A nanobody against a DUF952 domain-containing protein

The binder covers a patch made of the target's N-terminus, neighboring strands and the helices and loops around them, a surface that mixes hydrophobic side chains with polar and charged ones. The target is a DUF952 domain-containing protein from Micromonosporaceae, possibly just one domain of it. All structures and binding effects here come from computer prediction, not laboratory measurement.

Target sequence: MLIYKILLPAEWAEFESAGRFDGSPFDHSSGFIHCSSRAQVGATALRFFAQEPALVVVALDAGLLGAAVRWEDTSDGGSFPHVYSALPRDAVVAVHHVPGASSVDDVLGRG

Starting nanobody: DVQLQASGGGSVQAGGSLRLSCVASQNLFTFDLLGWYRQVPGSQRERVALIVDGYIEYAGSVEGRFTISRDNAKNSIYLQMNNLKPEDSAVYYCRAVNKGEYWGQGTQVTVSS

Numbering is sequential along each chain, with no antibody scheme. At the start, the binder's Asp32, Leu33, Leu50, Val52 and Tyr55 cover the target's Leu2, Val93 and Ala94, and the binder's Arg95 forms a salt bridge with the target's Asp61. Mutations are always in the binder. Each variant is built on and compared with the incumbent, the best design so far.

What does D32E+G54N do?

Prediction: Computed binding is essentially unchanged, so the starting design stays. In CDR1, the longer Glu32 keeps the aspartate's contact with target Leu2 and adds a hydrogen bond to its backbone. Asn54 in CDR2 only grazes target His96, Val107 and Leu108. The contacts do not explain why the extra bond brings no net gain.

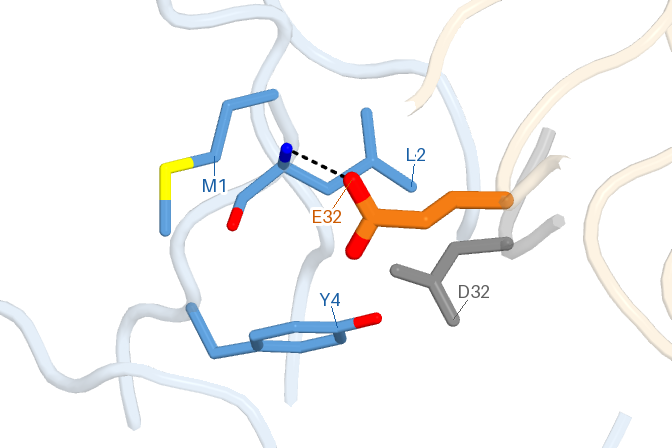
D32E near target Met1, Leu2 and Tyr4, with the old side chain gray, the new one orange and target residues blue. Here and below, any dashes link polar atoms that lie close in one sampled model; only those that persist from model to model count as bonds in the text.

How does T30D+Y55Q+E57V fare?

Prediction: Predicted binding holds level, and the incumbent stays. In CDR2, Gln55 trades the tyrosine's contact with target Ala94 for hydrogen bonds to His96 and the Val95 backbone, possibly an even exchange. Binder position 30 has no stable contact before or after, and position 57 remains at the fringe.

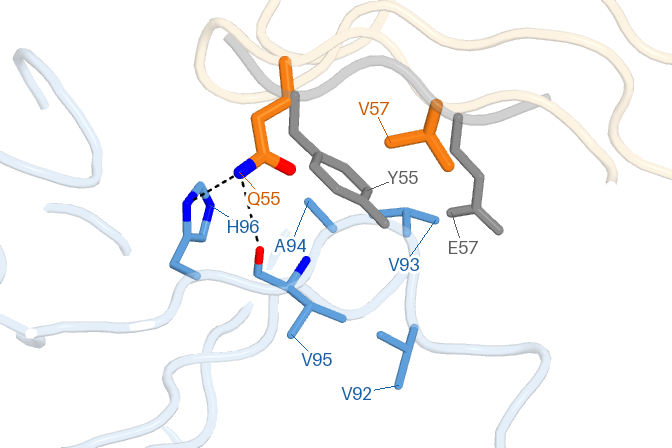
Y55Q and E57V beside target residues Val92 through His96.

What about E57V alone?

Prediction: Computed binding goes down sharply, and the mutation is dropped. The variant cannot be placed reliably on the target. Glu57 only brushed target Val92 and Val93, and the same mutation was tolerated alongside two others, so the contacts leave this loss unexplained.

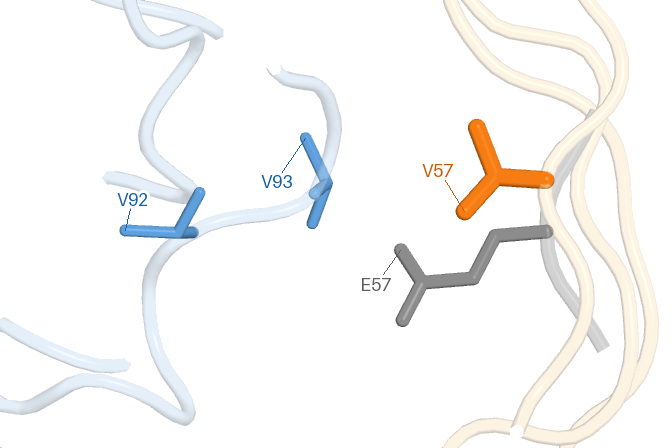
E57V with target Val92 and Val93.

What happens with T30D+D53N+N98D?

Prediction: Predicted binding is stronger, and this becomes the incumbent. In CDR2, Asn53 keeps the aspartate's hydrogen bonds to target Tyr4 and His96 but now rests against Leu108 instead of His96. A neutral amide may suit this partly hydrophobic spot better than a charge. Binder Tyr55, Glu57 and Val97 also gain contacts with target Val107, Ala94 and Leu2, respectively. Asp30 and Asp98 hardly engage the target, though no variant isolates the mutation responsible.

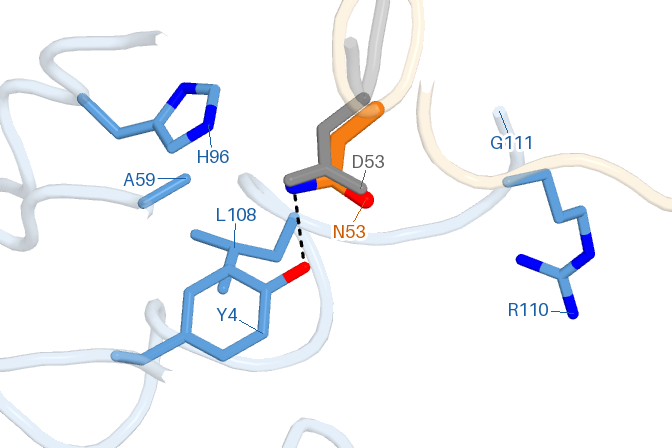
D53N among target Tyr4, His96 and Leu108.

What is the effect of G54W+G100F?

Prediction: Computed binding drops steeply, and neither mutation is kept. Trp54 merely skims the target's C-terminal tail, and Phe100 in CDR3 finds no lasting partner. Binder Leu33 loses target Leu2, Asn53 loses Leu108, and Tyr55 loses a hydrogen bond to the Val107 backbone while picking up Ala94. Large rings in place of flexible glycines may distort the loops.

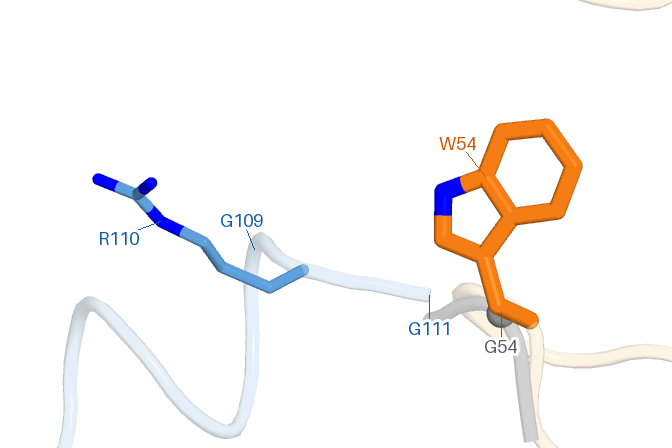
G54W next to target Gly109, Arg110 and Gly111.

How does E101T perform?

Prediction: Computed binding goes up, and Thr101 is carried forward. Glu101 in CDR3 sat close to the target's Asp61, negative charge against negative charge. Threonine makes no stable contact here, so the gain from this single mutation probably comes from relieving repulsion.

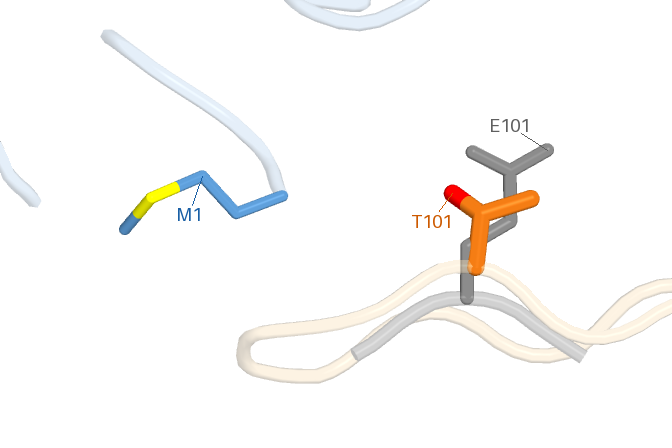
E101T with target Met1.

What comes of L50F+D98P?

Prediction: Predicted binding is much weaker, so the incumbent stands. No dependable bound arrangement emerges. Leu50 in CDR2 lay against target Val93, where phenylalanine may be too bulky. Asp98 had only glancing contact with target Met1 and Leu2, but proline could restrict the CDR3 backbone. Either mutation might be responsible.

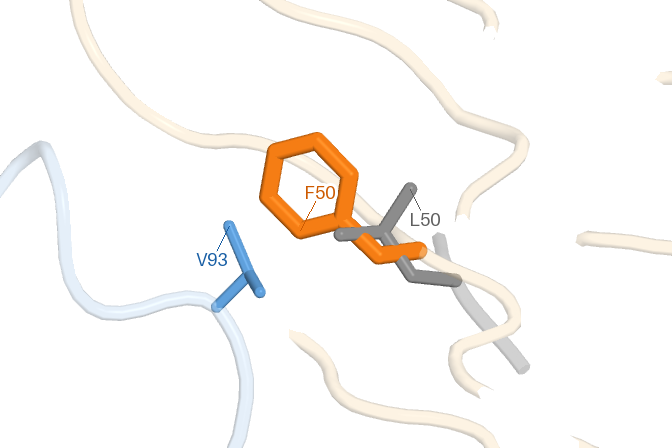
L50F beside target Val93.

How about F29W+D32L in CDR1?

Prediction: Computed binding falls a long way, and both mutations are discarded. The model cannot settle on a complex. Phe29 only brushed target Arg110, while Asp32 rested on target Leu2. Leucine might seem a natural match there, but it gives up a polar group near the target's Tyr4. The larger Trp29 could equally be the cause.

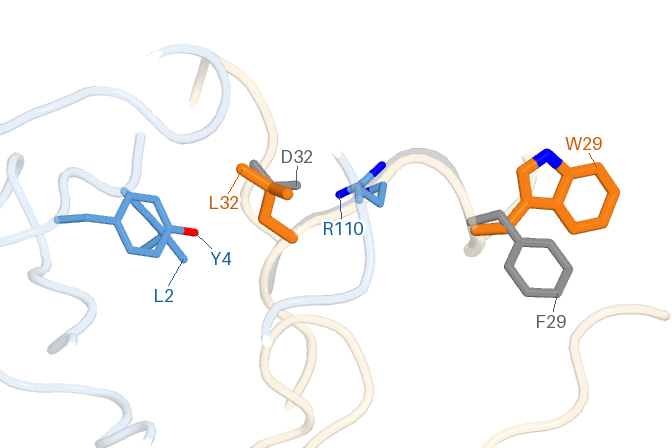
D32L and F29W laid onto the earlier design's pose, with target Leu2, Tyr4 and Arg110.

What does D32E+V97D change?

Prediction: Predicted binding is stronger, making this the incumbent. Glu32 reaches beyond the aspartate's contact with target Leu2 to hydrogen-bond with Tyr4 and lie against Arg38, whose positive charge suits an acid. In CDR3, Val97 touched target Met1 and Leu2; Asp97 stays against Met1 and bonds to its backbone, as binder Thr101 now does too. D32E brought no gain with G54N, so the benefit may depend on Asp97 or on the mutations adopted since.

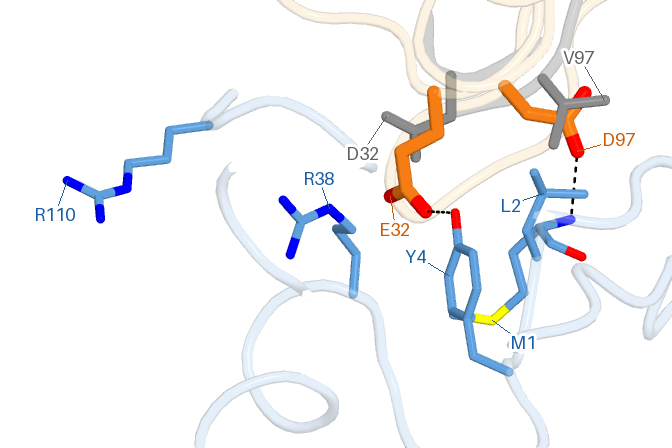
D32E and V97D with target Met1, Leu2, Tyr4 and Arg38.

Where does Y55L+D98Y lead?

Prediction: Computed binding goes up, and both mutations join the incumbent. Leu55 keeps the tyrosine's contact with target His96 but gives up Val107, including the backbone hydrogen bond. Tyr98 has no consistent contact, where aspartate grazed target Met1. Binder Glu32 settles against target Tyr4, and Asp97 shifts its packing from Met1 to Leu2. The gain may be indirect, through a better fit of these neighbors.

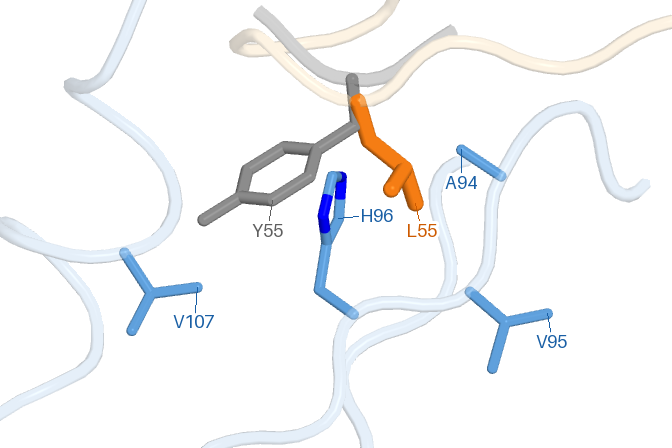
Y55L near target Ala94, Val95, His96 and Val107.

What follows from E32D+D97K?

Prediction: Predicted binding is far weaker, with no trustworthy placement, and the variant is set aside. The shorter Asp32 may not reach target Tyr4 and Arg38 as glutamate did. Lys97 reverses the charge of a residue that bonded to the backbone of target Met1, near the normally positive N-terminus. Earlier incumbents tolerated Asp32, which casts more suspicion on the lysine without proving it.

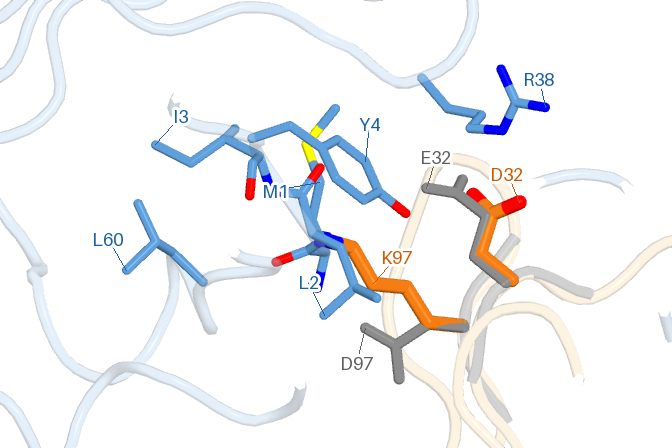
E32D and D97K laid onto the earlier design's pose, with target Met1, Leu2, Tyr4 and Arg38.

How does L33M+L50S compare?

Prediction: Computed binding goes down, and both leucines stay. Met33 preserves the contacts with target Leu2 and Val93, but the small, polar Ser50 scarcely reaches Val93. The binder's framework Arg47 also loses its hydrogen bonds to the backbone of target Asp90 and Val92. Poorer hydrophobic cover of Val93 is a plausible cause.

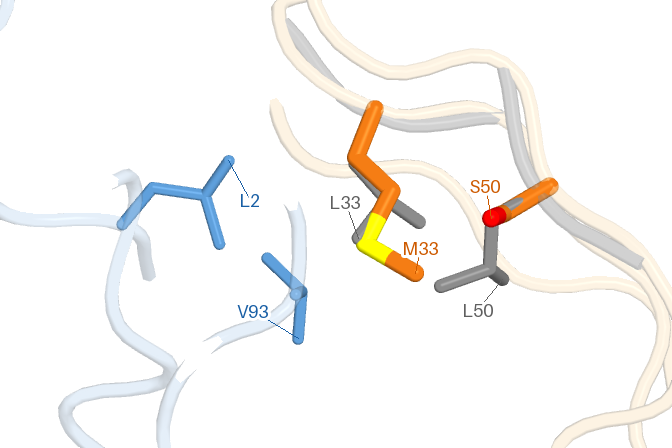
L33M and L50S with target Leu2 and Val93.

What does D97I+T101F do in CDR3?

Prediction: Predicted binding is much weaker, and the incumbent remains. Both hydrogen bonds to the backbone of target Met1 disappear, and the binder shifts. Ile97 now lies against target Met1 and Asp61, and Phe101 against Met1, Ala62 and Gly63. Binder Tyr37 gains target Leu64, but Glu32 leaves Tyr4 and Arg38, and Arg47 approaches the target's like-charged Arg89. The new packing apparently cannot replace the polar anchors.

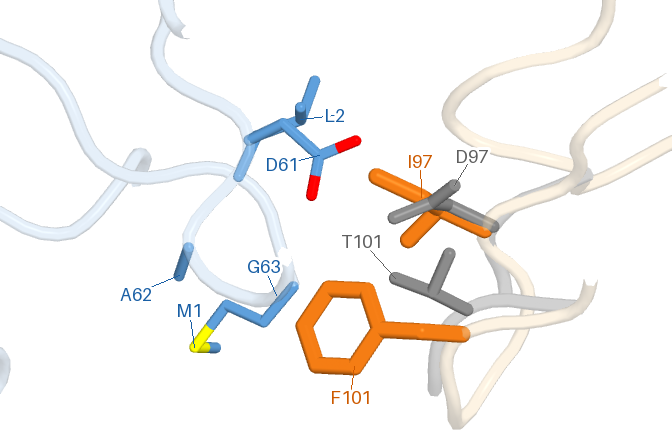
D97I and T101F near target Met1, Asp61, Ala62 and Gly63, with the old binder laid onto the new pose.

What is the result of N53D+L55Q in CDR2?

Prediction: Computed binding goes down heavily, so neither is adopted. Asp53 keeps the hydrogen bond to target Tyr4 but loses Leu108, and both it and Gln55 bond to His96. Binder Glu32 abandons target Tyr4 and Arg38, bonding to the Leu2 backbone instead, and Arg47 nears target Arg89. Gln55 was tolerated earlier, so one possibility is that a restored charge at 53 repels Glu32.

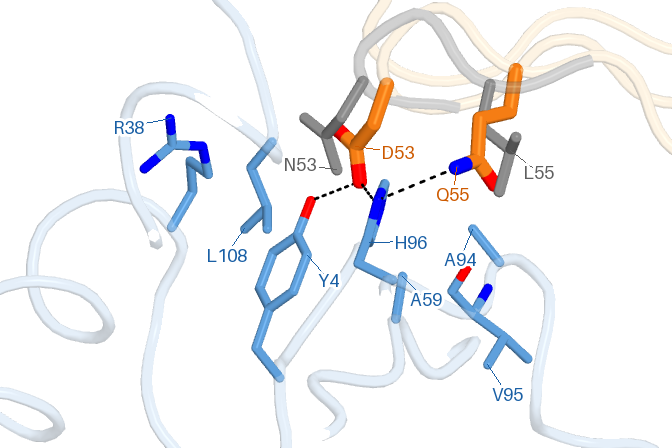
N53D and L55Q among target Tyr4, Arg38, His96 and Leu108.

What happens with E32D+L50D+N53I?

Prediction: Predicted binding is far weaker, and all three are rejected. The complex has no reliable geometry. Binder Glu32 and Asn53 both hydrogen-bonded to target Tyr4; aspartate has less reach, and an isoleucine side chain cannot form such a bond. Asp50 would also put a charge against the hydrophobic target Val93. Their separate effects are unknown.

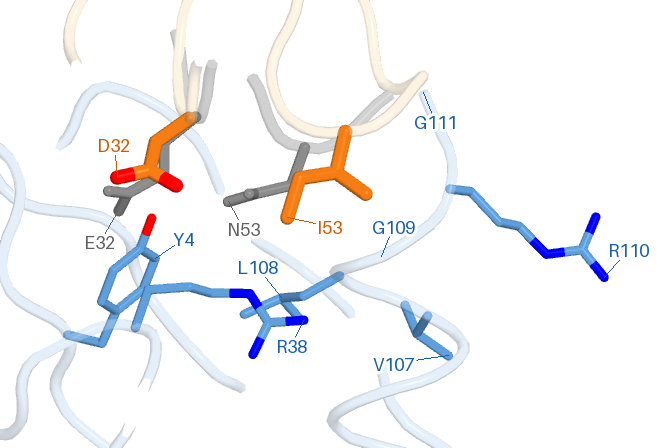
N53I and E32D laid onto the earlier design's pose, with target Tyr4, Arg38 and Leu108.

How does V52I+T101D turn out?

Prediction: Computed binding declines sharply, leaving the incumbent in place. No convincing bound position is found. Val52 in CDR2 sat against target Val93 and Ala94, where an extra carbon may crowd the fit. Asp101 replaces the threonine that bonded to target Met1 and probably restores repulsion with Asp61, consistent with the earlier gain from E101T.

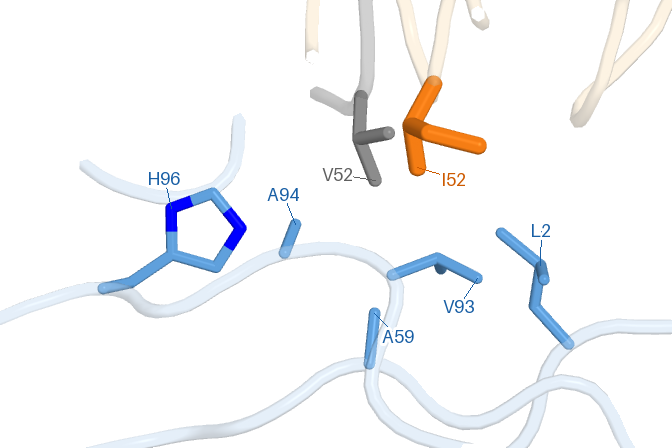
V52I with target Leu2, Val93 and Ala94.

What about N53E+D97V+K99Y?

Prediction: Predicted binding is much weaker, and nothing is carried forward. The binder's placement becomes uncertain. Glu53 brings length and charge to the spot where asparagine met target Tyr4 and Leu108. Val97, acceptable in earlier incumbents, lacks the aspartate's means of bonding to target Met1. Lys99 only skimmed Met1, so its contacts say little about Tyr99.

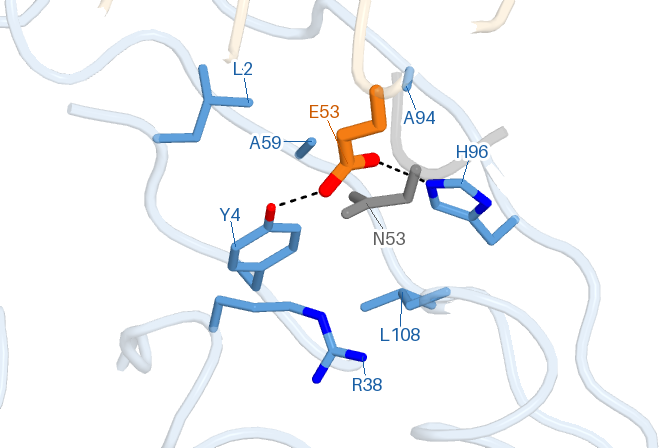
N53E among target Tyr4, Arg38, His96 and Leu108.

What does E57W+D97L bring?

Prediction: Computed binding goes down by a large margin, and the incumbent is retained. There is no credible model of the bound state. Leucine cannot reproduce the side-chain hydrogen bond from Asp97 to the backbone of target Met1. Glu57 only grazed target Val93 through Val95, but E57V alone was also damaging, so Trp57 may share responsibility.

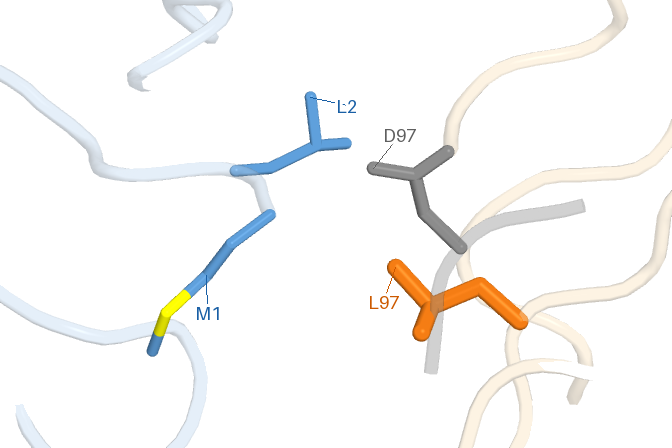
D97L beside target Met1 and Leu2.

The best design overall carries T30D+D32E+D53N+Y55L+V97D+D98Y+E101T. Its predicted binding is far stronger than the starting design's, and its interface is modelled with confidence.

Final nanobody: DVQLQASGGGSVQAGGSLRLSCVASQNLFDFELLGWYRQVPGSQRERVALIVNGLIEYAGSVEGRFTISRDNAKNSIYLQMNNLKPEDSAVYYCRADYKGTYWGQGTQVTVSS

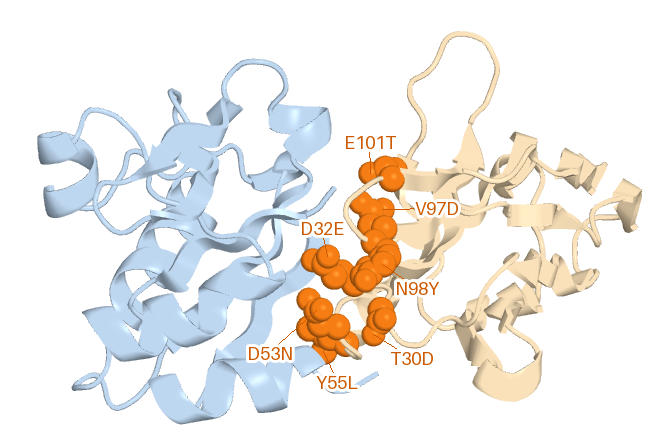
The whole final complex, with the target pale blue, the binder pale orange and side chains that differ from the start as orange spheres.

What does this target want from a binder?

The predictions favor a hydrophobic center of modest side chains, with binder Leu33, Leu50 and Val52 covering target Leu2, Val93 and Ala94, and Leu55 against His96. Around it they favor polar anchors: binder Glu32 reaching target Tyr4 and Arg38, a neutral Asn53 at Tyr4 and Leu108, and Asp97 and Thr101 at the Met1 backbone. Binder Arg95 supplies the salt bridge to target Asp61, and Arg47 holds the backbone of Asp90 and Val92.

The clearest thing to avoid is an acid at binder position 101, near target Asp61. Glu57 is also best kept, despite its light contacts. More tentatively, since these mutations came in groups, the predictions disfavor bulkier or polar residues at 50, an acid at 53, large rings replacing the glycines at 54 and 100, and hydrophobic or positive replacements for Asp97.